# Minibinder mutations against a probable type II DNA modification enzyme from Vagococcus

Target sequence: MMTKILENEWAYQKYFVMAHSQKEYLYIRQLFSTTNENLEEEFKEAILHAEQTPPTKGSLTNAYQHVWGYFKKCATSEEKEKFQALLNSLPLDEEDIRSFCQNLSIKYDKKYLLQSRILFPK

Starting minibinder: MKYTEEEKEEIIKEQLEWTAELLRKRVKNGDKIEEYGYPPNFKEGLAQALSDRLEDLELAFKAEDQ

The predicted pose of the binder on its target:
Amino acid sequence: MMTKILENEWAYQKYFVMAHSQKEYLYIRQLFSTTNENLEEEFKEAILHAEQTPPTKGSLTNAYQHVWGYFKKCATSEEKEKFQALLNSLPLDEEDIRSFCQNLSIKYDKKYLLQSRILFPK
Amino acid sequence: MKYTEEEKEEIIKEQLEWTAELLRKRVKNGDKIEEYGYPPNFKEGLAQALSDRLEDLELAFKAEDQ
Repeated sequence: MMTKILENEWAYQKYFVMAHSQKEYLYIRQLFSTTNENLEEEFKEAILHAEQTPPTKGSLTNAYQHVWGYFKKCATSEEKEKFQALLNSLPLDEEDIRSFCQNLSIKYDKKYLLQSRILFPK
Repeated sequence: MKYTEEEKEEIIKEQLEWTAELLRKRVKNGDKIEEYGYPPNFKEGLAQALSDRLEDLELAFKAEDQ
């Protein structure tokens, strides 16, 4: 039986996992979409595996473009231009795009992102 | 509650359209979509990307409604 606790944990983890591996992200989605008596164990192992998988330009770009979706309607032209420049530099200087998106999440009060591991690890 | 159901539907529509545009732009720029971890067939990759985004949004809305 899947619990609200695991769903909330997945919401926290999902963009972090996507930044490391789209394959791992899809695997975890499959775990939640099927009946699985071992969901919690398999979920925890998948998170550990994602943590050990080096990000690539593709996985980082995919993850931060998904994050950008939350700012798209509220961001200024200048913020959009800066985001695109930071995105183009990936995988180099990921700290810069992370910091920028952290600041936008606070500026625009994006509560879902404020609770997301990719930007605000606990 | 931060969004009405009508606002959620509008956000979903916009975000799915934007997701499709991103995937098309990646291909137009010469990238192969499997480099982003999607199936190499464009139609299948698009379907997966839209499914991914829809689930993301549904989880985000559920979390904010709780």

All structures and binding effects here were computed, not measured.

## p.Tyr36Asn

The prediction for binder mutation p.Tyr36Asn was weaker binding than the parent (the best design so far, initially the starting sequence). Tyr36, in the binder's loop, had rested against target Gly58 and Thr61. The mutant could not be placed reliably, perhaps because small, polar asparagine could not cover that surface as a ring did.

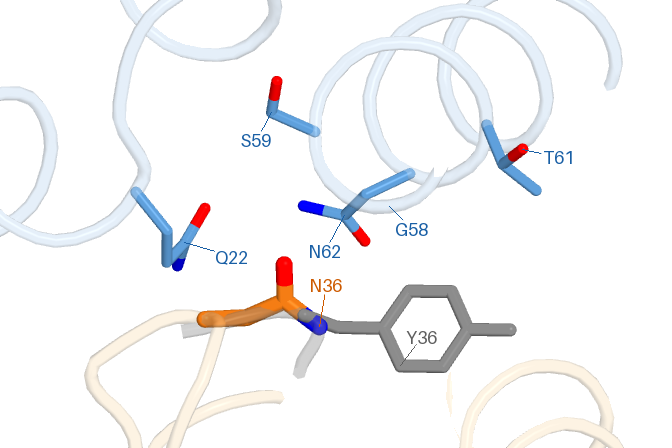
p.Tyr36Asn, with the old side chain gray, the new one orange, and target residues including Gly58, Thr61 and Asn62 blue. Each close-up shows one of several predicted models, with close polar atoms joined by dashes; the text follows the consensus of the predictions, so the two can differ.

## p.Glu14Gln and p.Leu22Tyr

Versus the parent, this mutant was predicted to bind worse. In the binder's first helix, Glu14 had formed a salt bridge with target Lys72, and Leu22 had leaned on target Gln65. No dependable pose emerged, and either the lost charge or the bulkier ring might have been responsible.

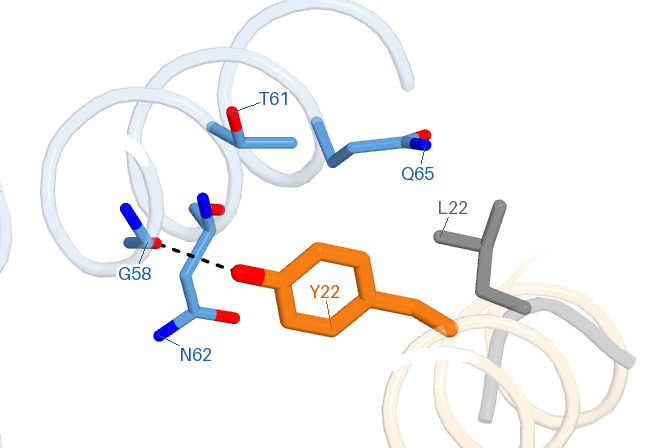
p.Leu22Tyr near target Thr61, Asn62 and Gln65.

## p.Lys25Gln and p.Pro40Ala

Carrying these mutations, the binder was expected to bind worse than the parent, and its placement was uncertain. Neither Lys25 in the first helix nor Pro40 in the loop had touched the target consistently, so contacts did not explain the result.

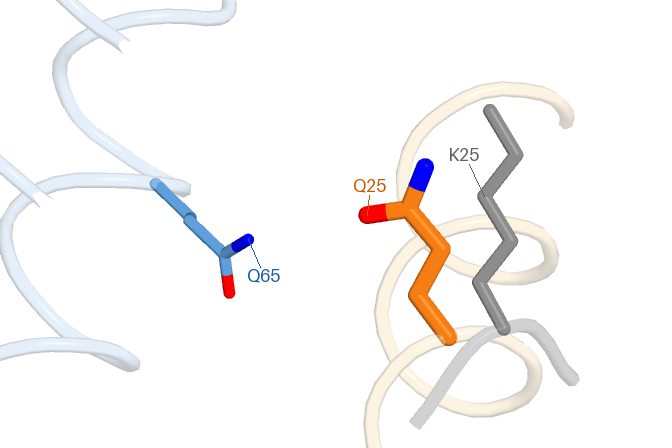
p.Lys25Gln near target Gln65.

## p.Glu14Gly and p.Leu59Lys

Predicted affinity decreased with this pair, which had no reliable pose. Glycine removed the charge facing target Lys72 and tends to destabilize helices. Leu59, in the binder's second helix, had grazed target Trp10, Lys14 and Tyr112, so a lysine there might have been repelled by Lys14.

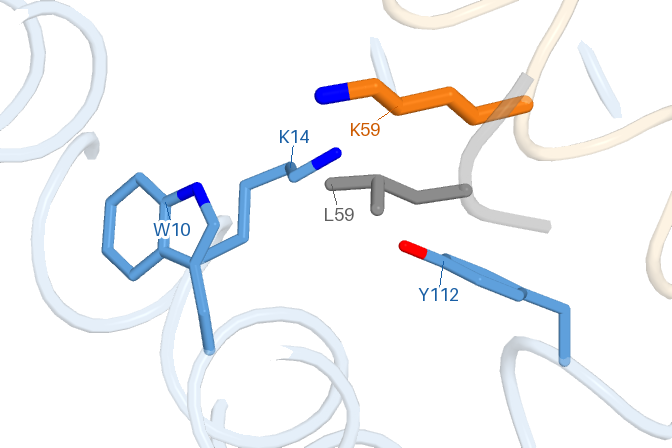
p.Leu59Lys near target Trp10, Lys14 and Tyr112.

## p.Arg53His and p.Glu55Arg

The computed call for this mutant was that binding went down. In the second helix, binder Arg53 had hydrogen-bonded to target Tyr15 and His66, and binder Glu55 had paired with target Arg29. The new arrangement was unresolved, but histidine has less reach, and arginine probably brought like charges together.

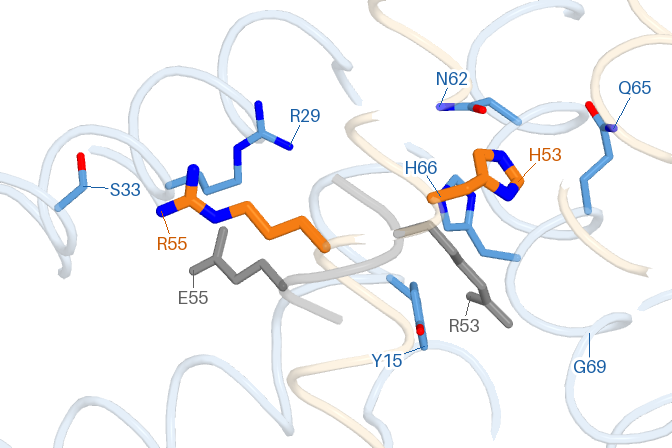
p.Arg53His and p.Glu55Arg near target Tyr15, Arg29 and His66.

## p.Trp18Phe and p.Glu64Ser

Against the parent, this mutant bound worse in the model, with no trustworthy pose. Trp18 in the binder's first helix had lain across target Gln65, Trp68, Gly69 and Lys72, whereas Glu64 in the second had only brushed target Lys111 and Tyr112. The smaller ring was a plausible cause, though it was not tested alone.

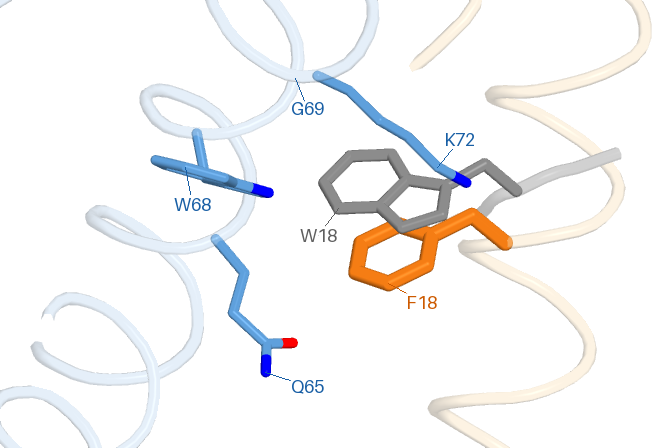
p.Trp18Phe near target Gln65, Trp68, Gly69 and Lys72.

## p.Arg26Met

With p.Arg26Met, the binder was predicted to bind less well than the parent. Arg26 in the first helix had hydrogen-bonded to target Asn62 and Gln65. Methionine could not be located with confidence, and its lack of a polar tip may have suited those amides poorly.

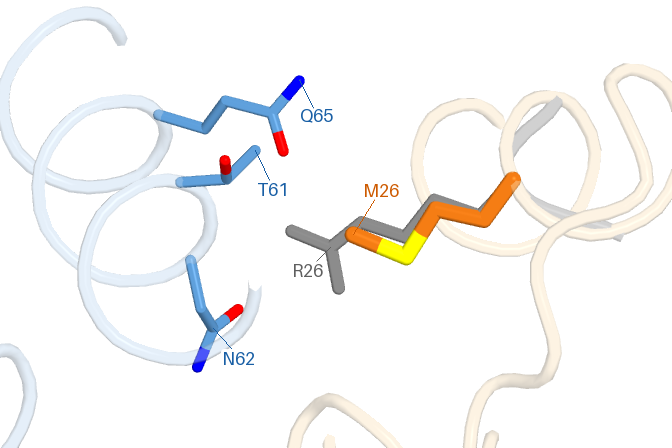
p.Arg26Met laid onto the parent's pose, near target Thr61, Asn62 and Gln65.

## p.Glu55Ile and p.Leu59Asn

Modelled affinity fell following these second-helix mutations, and the pose was unreliable. Isoleucine could not keep the salt bridge to target Arg29, while asparagine offered less nonpolar surface to target Trp10 and Tyr112. Either could have contributed.

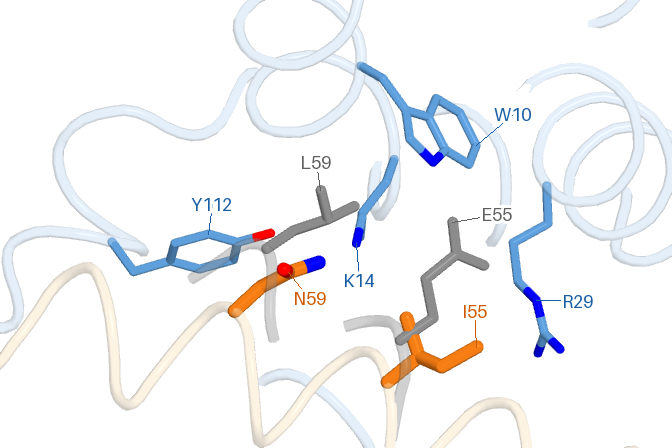
p.Glu55Ile and p.Leu59Asn near target Trp10, Lys14, Arg29 and Tyr112.

## p.Leu22Asn and p.Asp56Phe

The prediction for this pair was reduced binding. Binder Asp56 had made a salt bridge to target Lys14 and hydrogen bonds to target Tyr15 and Tyr25, none of which a phenyl ring can supply. Binder Leu22's fit against target Gln65 may also have suffered, but no convincing pose was available to tell.

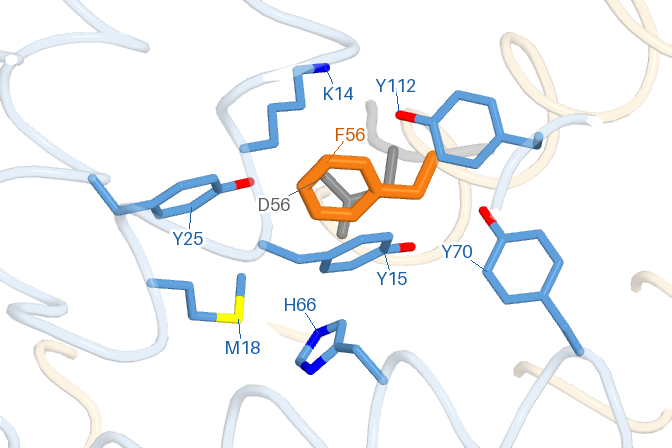
p.Asp56Phe near target Lys14, Tyr15, Tyr25 and His66.

## p.Asp52Glu and p.Ala60Ser

Versus the parent, this mutant was predicted to bind far better, and it became the new parent. In the second helix, binder Glu52 kept the contacts with target Gln22 and Tyr25, but lay against target Arg29 instead of forming a salt bridge. Binder Ser60 retained target Tyr112 and added Tyr70.

Binder Arg53, Leu59 and Glu64 gained contacts with target Tyr70, Glu7 and Lys111, respectively, while binder Tyr38 left target Gln22. The slightly longer side chains may together have seated the helix better.

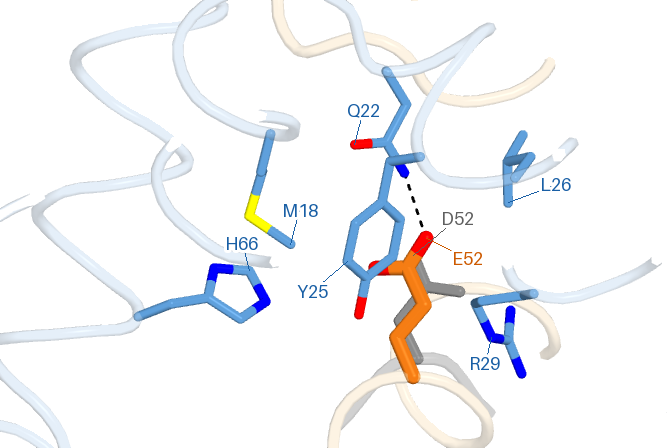
p.Asp52Glu near target Gln22, Tyr25, Arg29 and His66.

## p.Glu35Asp

Carrying p.Glu35Asp, the binder was expected to bind better than the parent, and the mutation was kept. This loop residue had skimmed target Gly58 and Ser59, and the shorter acid also brushed target Thr56. Such faint contacts did not account for the gain.

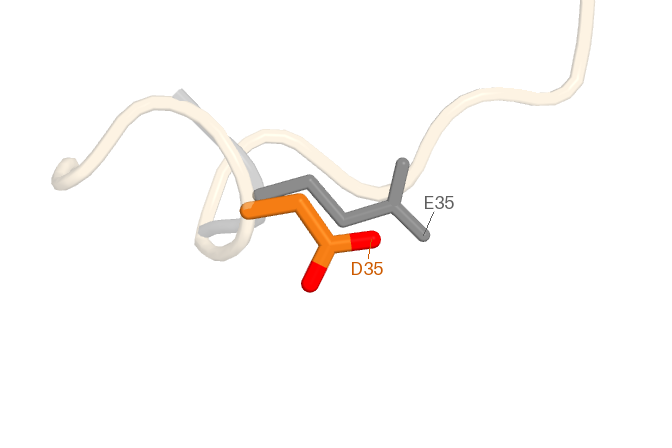
p.Glu35Asp, with no target residue close enough to be drawn.

## p.Glu14Lys and p.Glu55Ile

Predicted affinity dropped sharply with this pair, leaving no credible pose. In the parent, binder Glu14 had paired with target Lys72, and binder Glu55 with target Lys14 and Arg29. Reversing one charge and removing the other probably made a poor match for these basic residues.

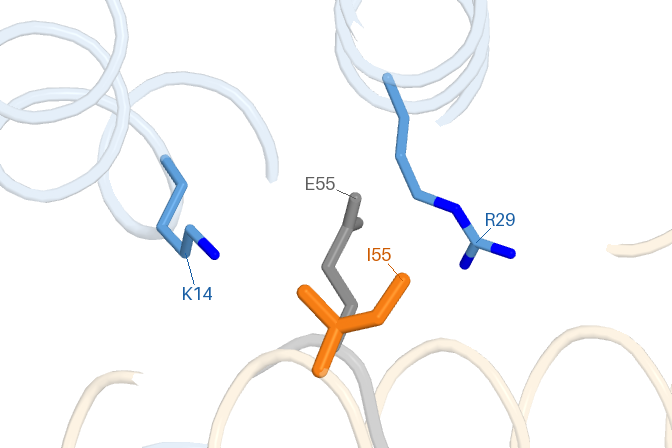
p.Glu55Ile near target Lys14 and Arg29.

## p.Arg26Tyr and p.Gln48Ile

The computed call here was that binding went up, and both mutations were carried forward. Binder Tyr26 gave up arginine's hydrogen bonds and only lightly touched target Thr61, Asn62 and Gln65. In the second helix, Ile48 met target Leu26 as glutamine had, but with a nonpolar side chain.

Binder Ile11, Trp18 and Tyr38 gained contacts with target Lys73, Gln65 and Gln22, respectively. Binder Tyr36 and Glu52 stopped resting on target Asn62 and Arg29, and the salt bridge from binder Glu14 to target Lys72 disappeared. Neither that bridge nor Arg26's hydrogen bonds therefore seemed essential.

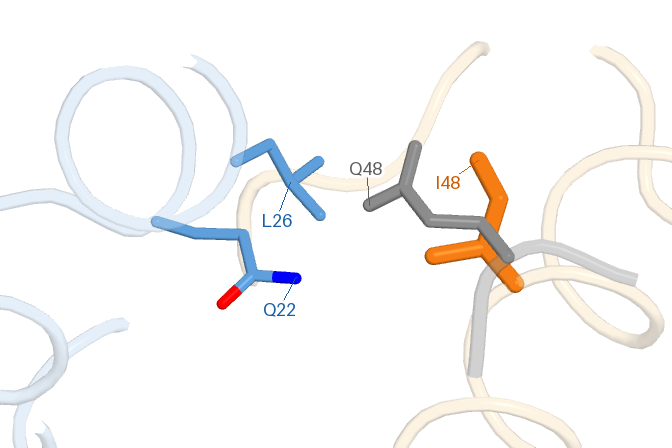
p.Gln48Ile near target Gln22 and Leu26.

## p.Ile33Leu and p.Ile48Gln

Compared with the parent, this mutant was modelled to bind better, and it replaced it. Position 33 in the binder's loop had no lasting target contact before or after. The restored Gln48 merely grazed target Leu26 and Arg29, and binder Tyr38 again lost target Gln22. These contacts did not explain the gain, though isoleucine at 48 appeared dispensable.

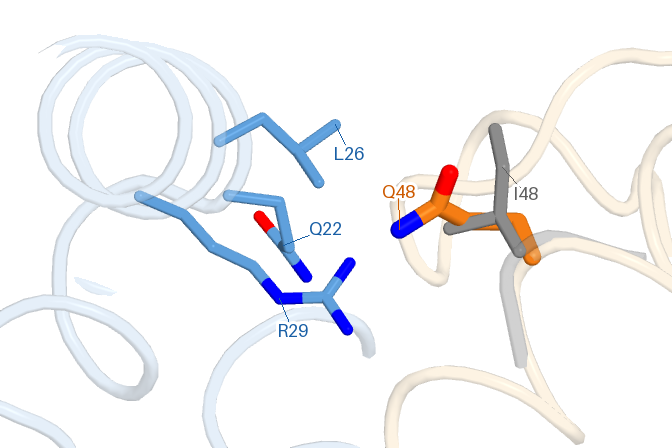
p.Ile48Gln near target Gln22, Leu26 and Arg29.

## p.Tyr36Phe and p.Glu55Lys

With these mutations, the binder was predicted to bind far worse than the parent, and could not be positioned reliably. Binder Tyr36 had covered target Gly58 and Thr61 and made a backbone hydrogen bond to target Asn62, which phenylalanine could in principle preserve. Placing lysine beside target Lys14 and Arg29 was the likelier cause, although it was not isolated.

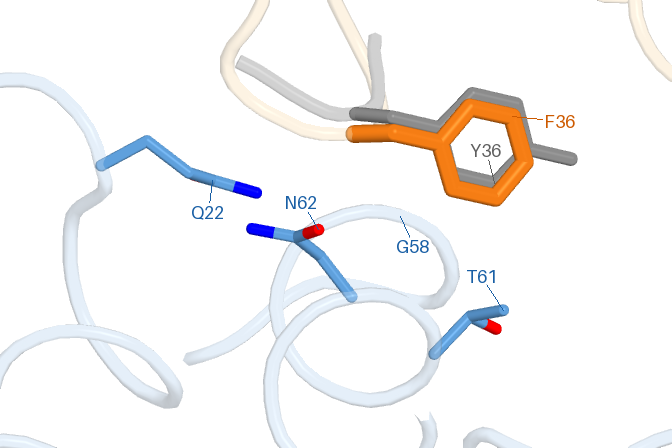
p.Tyr36Phe laid onto the parent's pose, near target Gly58, Thr61 and Asn62.

## p.Glu52Asp and p.Ser60Ala

Computed affinity decreased greatly following these reversions. In this parent, binder Glu52 had touched target Tyr25 and hydrogen-bonded to target His66. Asp52 kept Tyr25 but exchanged His66 for a salt bridge with target Arg29, while binder Ala60 met target Tyr112 instead of Tyr70.

Binder Tyr3 and Ile11 lost target Lys73, which binder Glu14 picked up, and binder Arg53's hydrogen bond moved from the backbone of target Gln65 to that of His66. The pair apparently influenced how the whole binder sat, but their separate roles remained unknown.

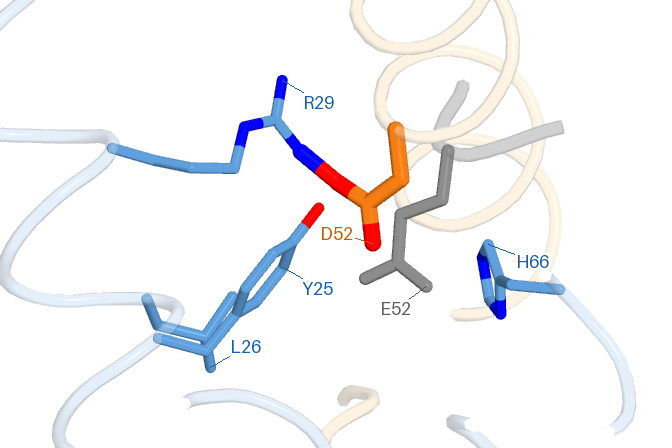
p.Glu52Asp near target Tyr25, Arg29 and His66.

## p.Tyr38Leu and p.Leu59Tyr

The prediction for this mutant was much weaker binding. Tyr38 in the binder's loop had lain against target Asn62 and hydrogen-bonded to it, whereas leucine made no consistent contact. Binder Tyr59 kept target Tyr112 but traded Lys14 for Ala11. Binder Tyr3 lost target Lys73, and binder Trp18 and Arg53 lost target Gln65, although binder Asp56 gained a hydrogen bond to target Tyr70. The missing loop anchor, the larger ring at 59, or both may have shifted the binder.

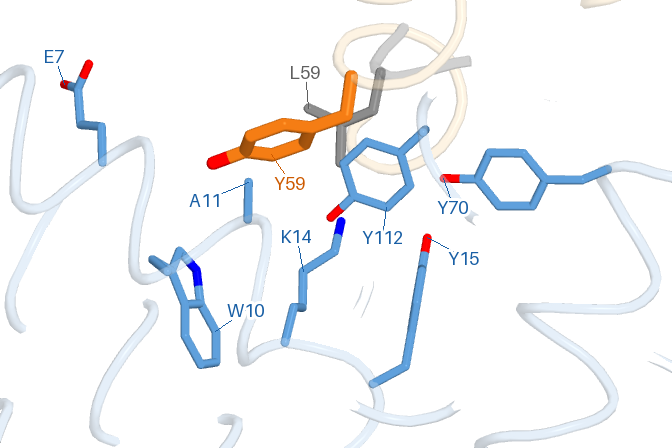
p.Leu59Tyr near target Ala11, Lys14 and Tyr112.

## Final design

The best design carried p.Arg26Tyr, p.Ile33Leu, p.Glu35Asp, p.Asp52Glu and p.Ala60Ser. It was predicted to bind far better than the start, with a confidently modelled interface.

Final sequence: MKYTEEEKEEIIKEQLEWTAELLRKYVKNGDKLEDYGYPPNFKEGLAQALSERLEDLELSFKAEDQ

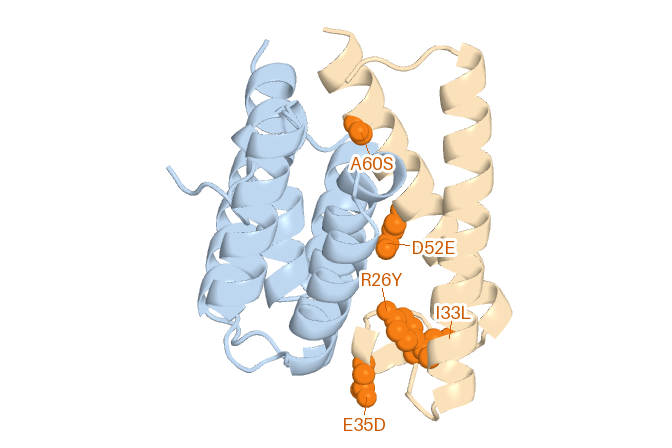
The final complex, with the target pale blue, the binder pale orange and side chains differing from the start as orange spheres.

## What the predictions favored

In the binder's second helix, the predictions favored Glu52 with Ser60, reaching target Tyr25, His66 and Tyr70. Alongside them, the best design kept acids at binder 55 (facing target Lys14 and Arg29), 56 (Tyr15 and His66) and 64 (Lys111). It also kept a long hydrogen-bond donor, Arg53, by target Gln65 and a medium-sized nonpolar Leu59 against target Tyr112.

Elsewhere, they favored aromatic side chains: binder Trp18 over target Trp68 and Gly69, and binder Tyr36 and Tyr38 along target Gly58, Thr61 and Asn62. Binder Gln15 hydrogen-bonded to the backbone of target Gly69, and binder Leu22 rested on target Gln65. Asp35 helped for unclear reasons.

The predictions disfavored shrinking those rings, removing or reversing the charge at 55, a ring at 56, methionine at 26, and Asp52 with Ala60. Most of these were tested in pairs, so individual effects remained inferences.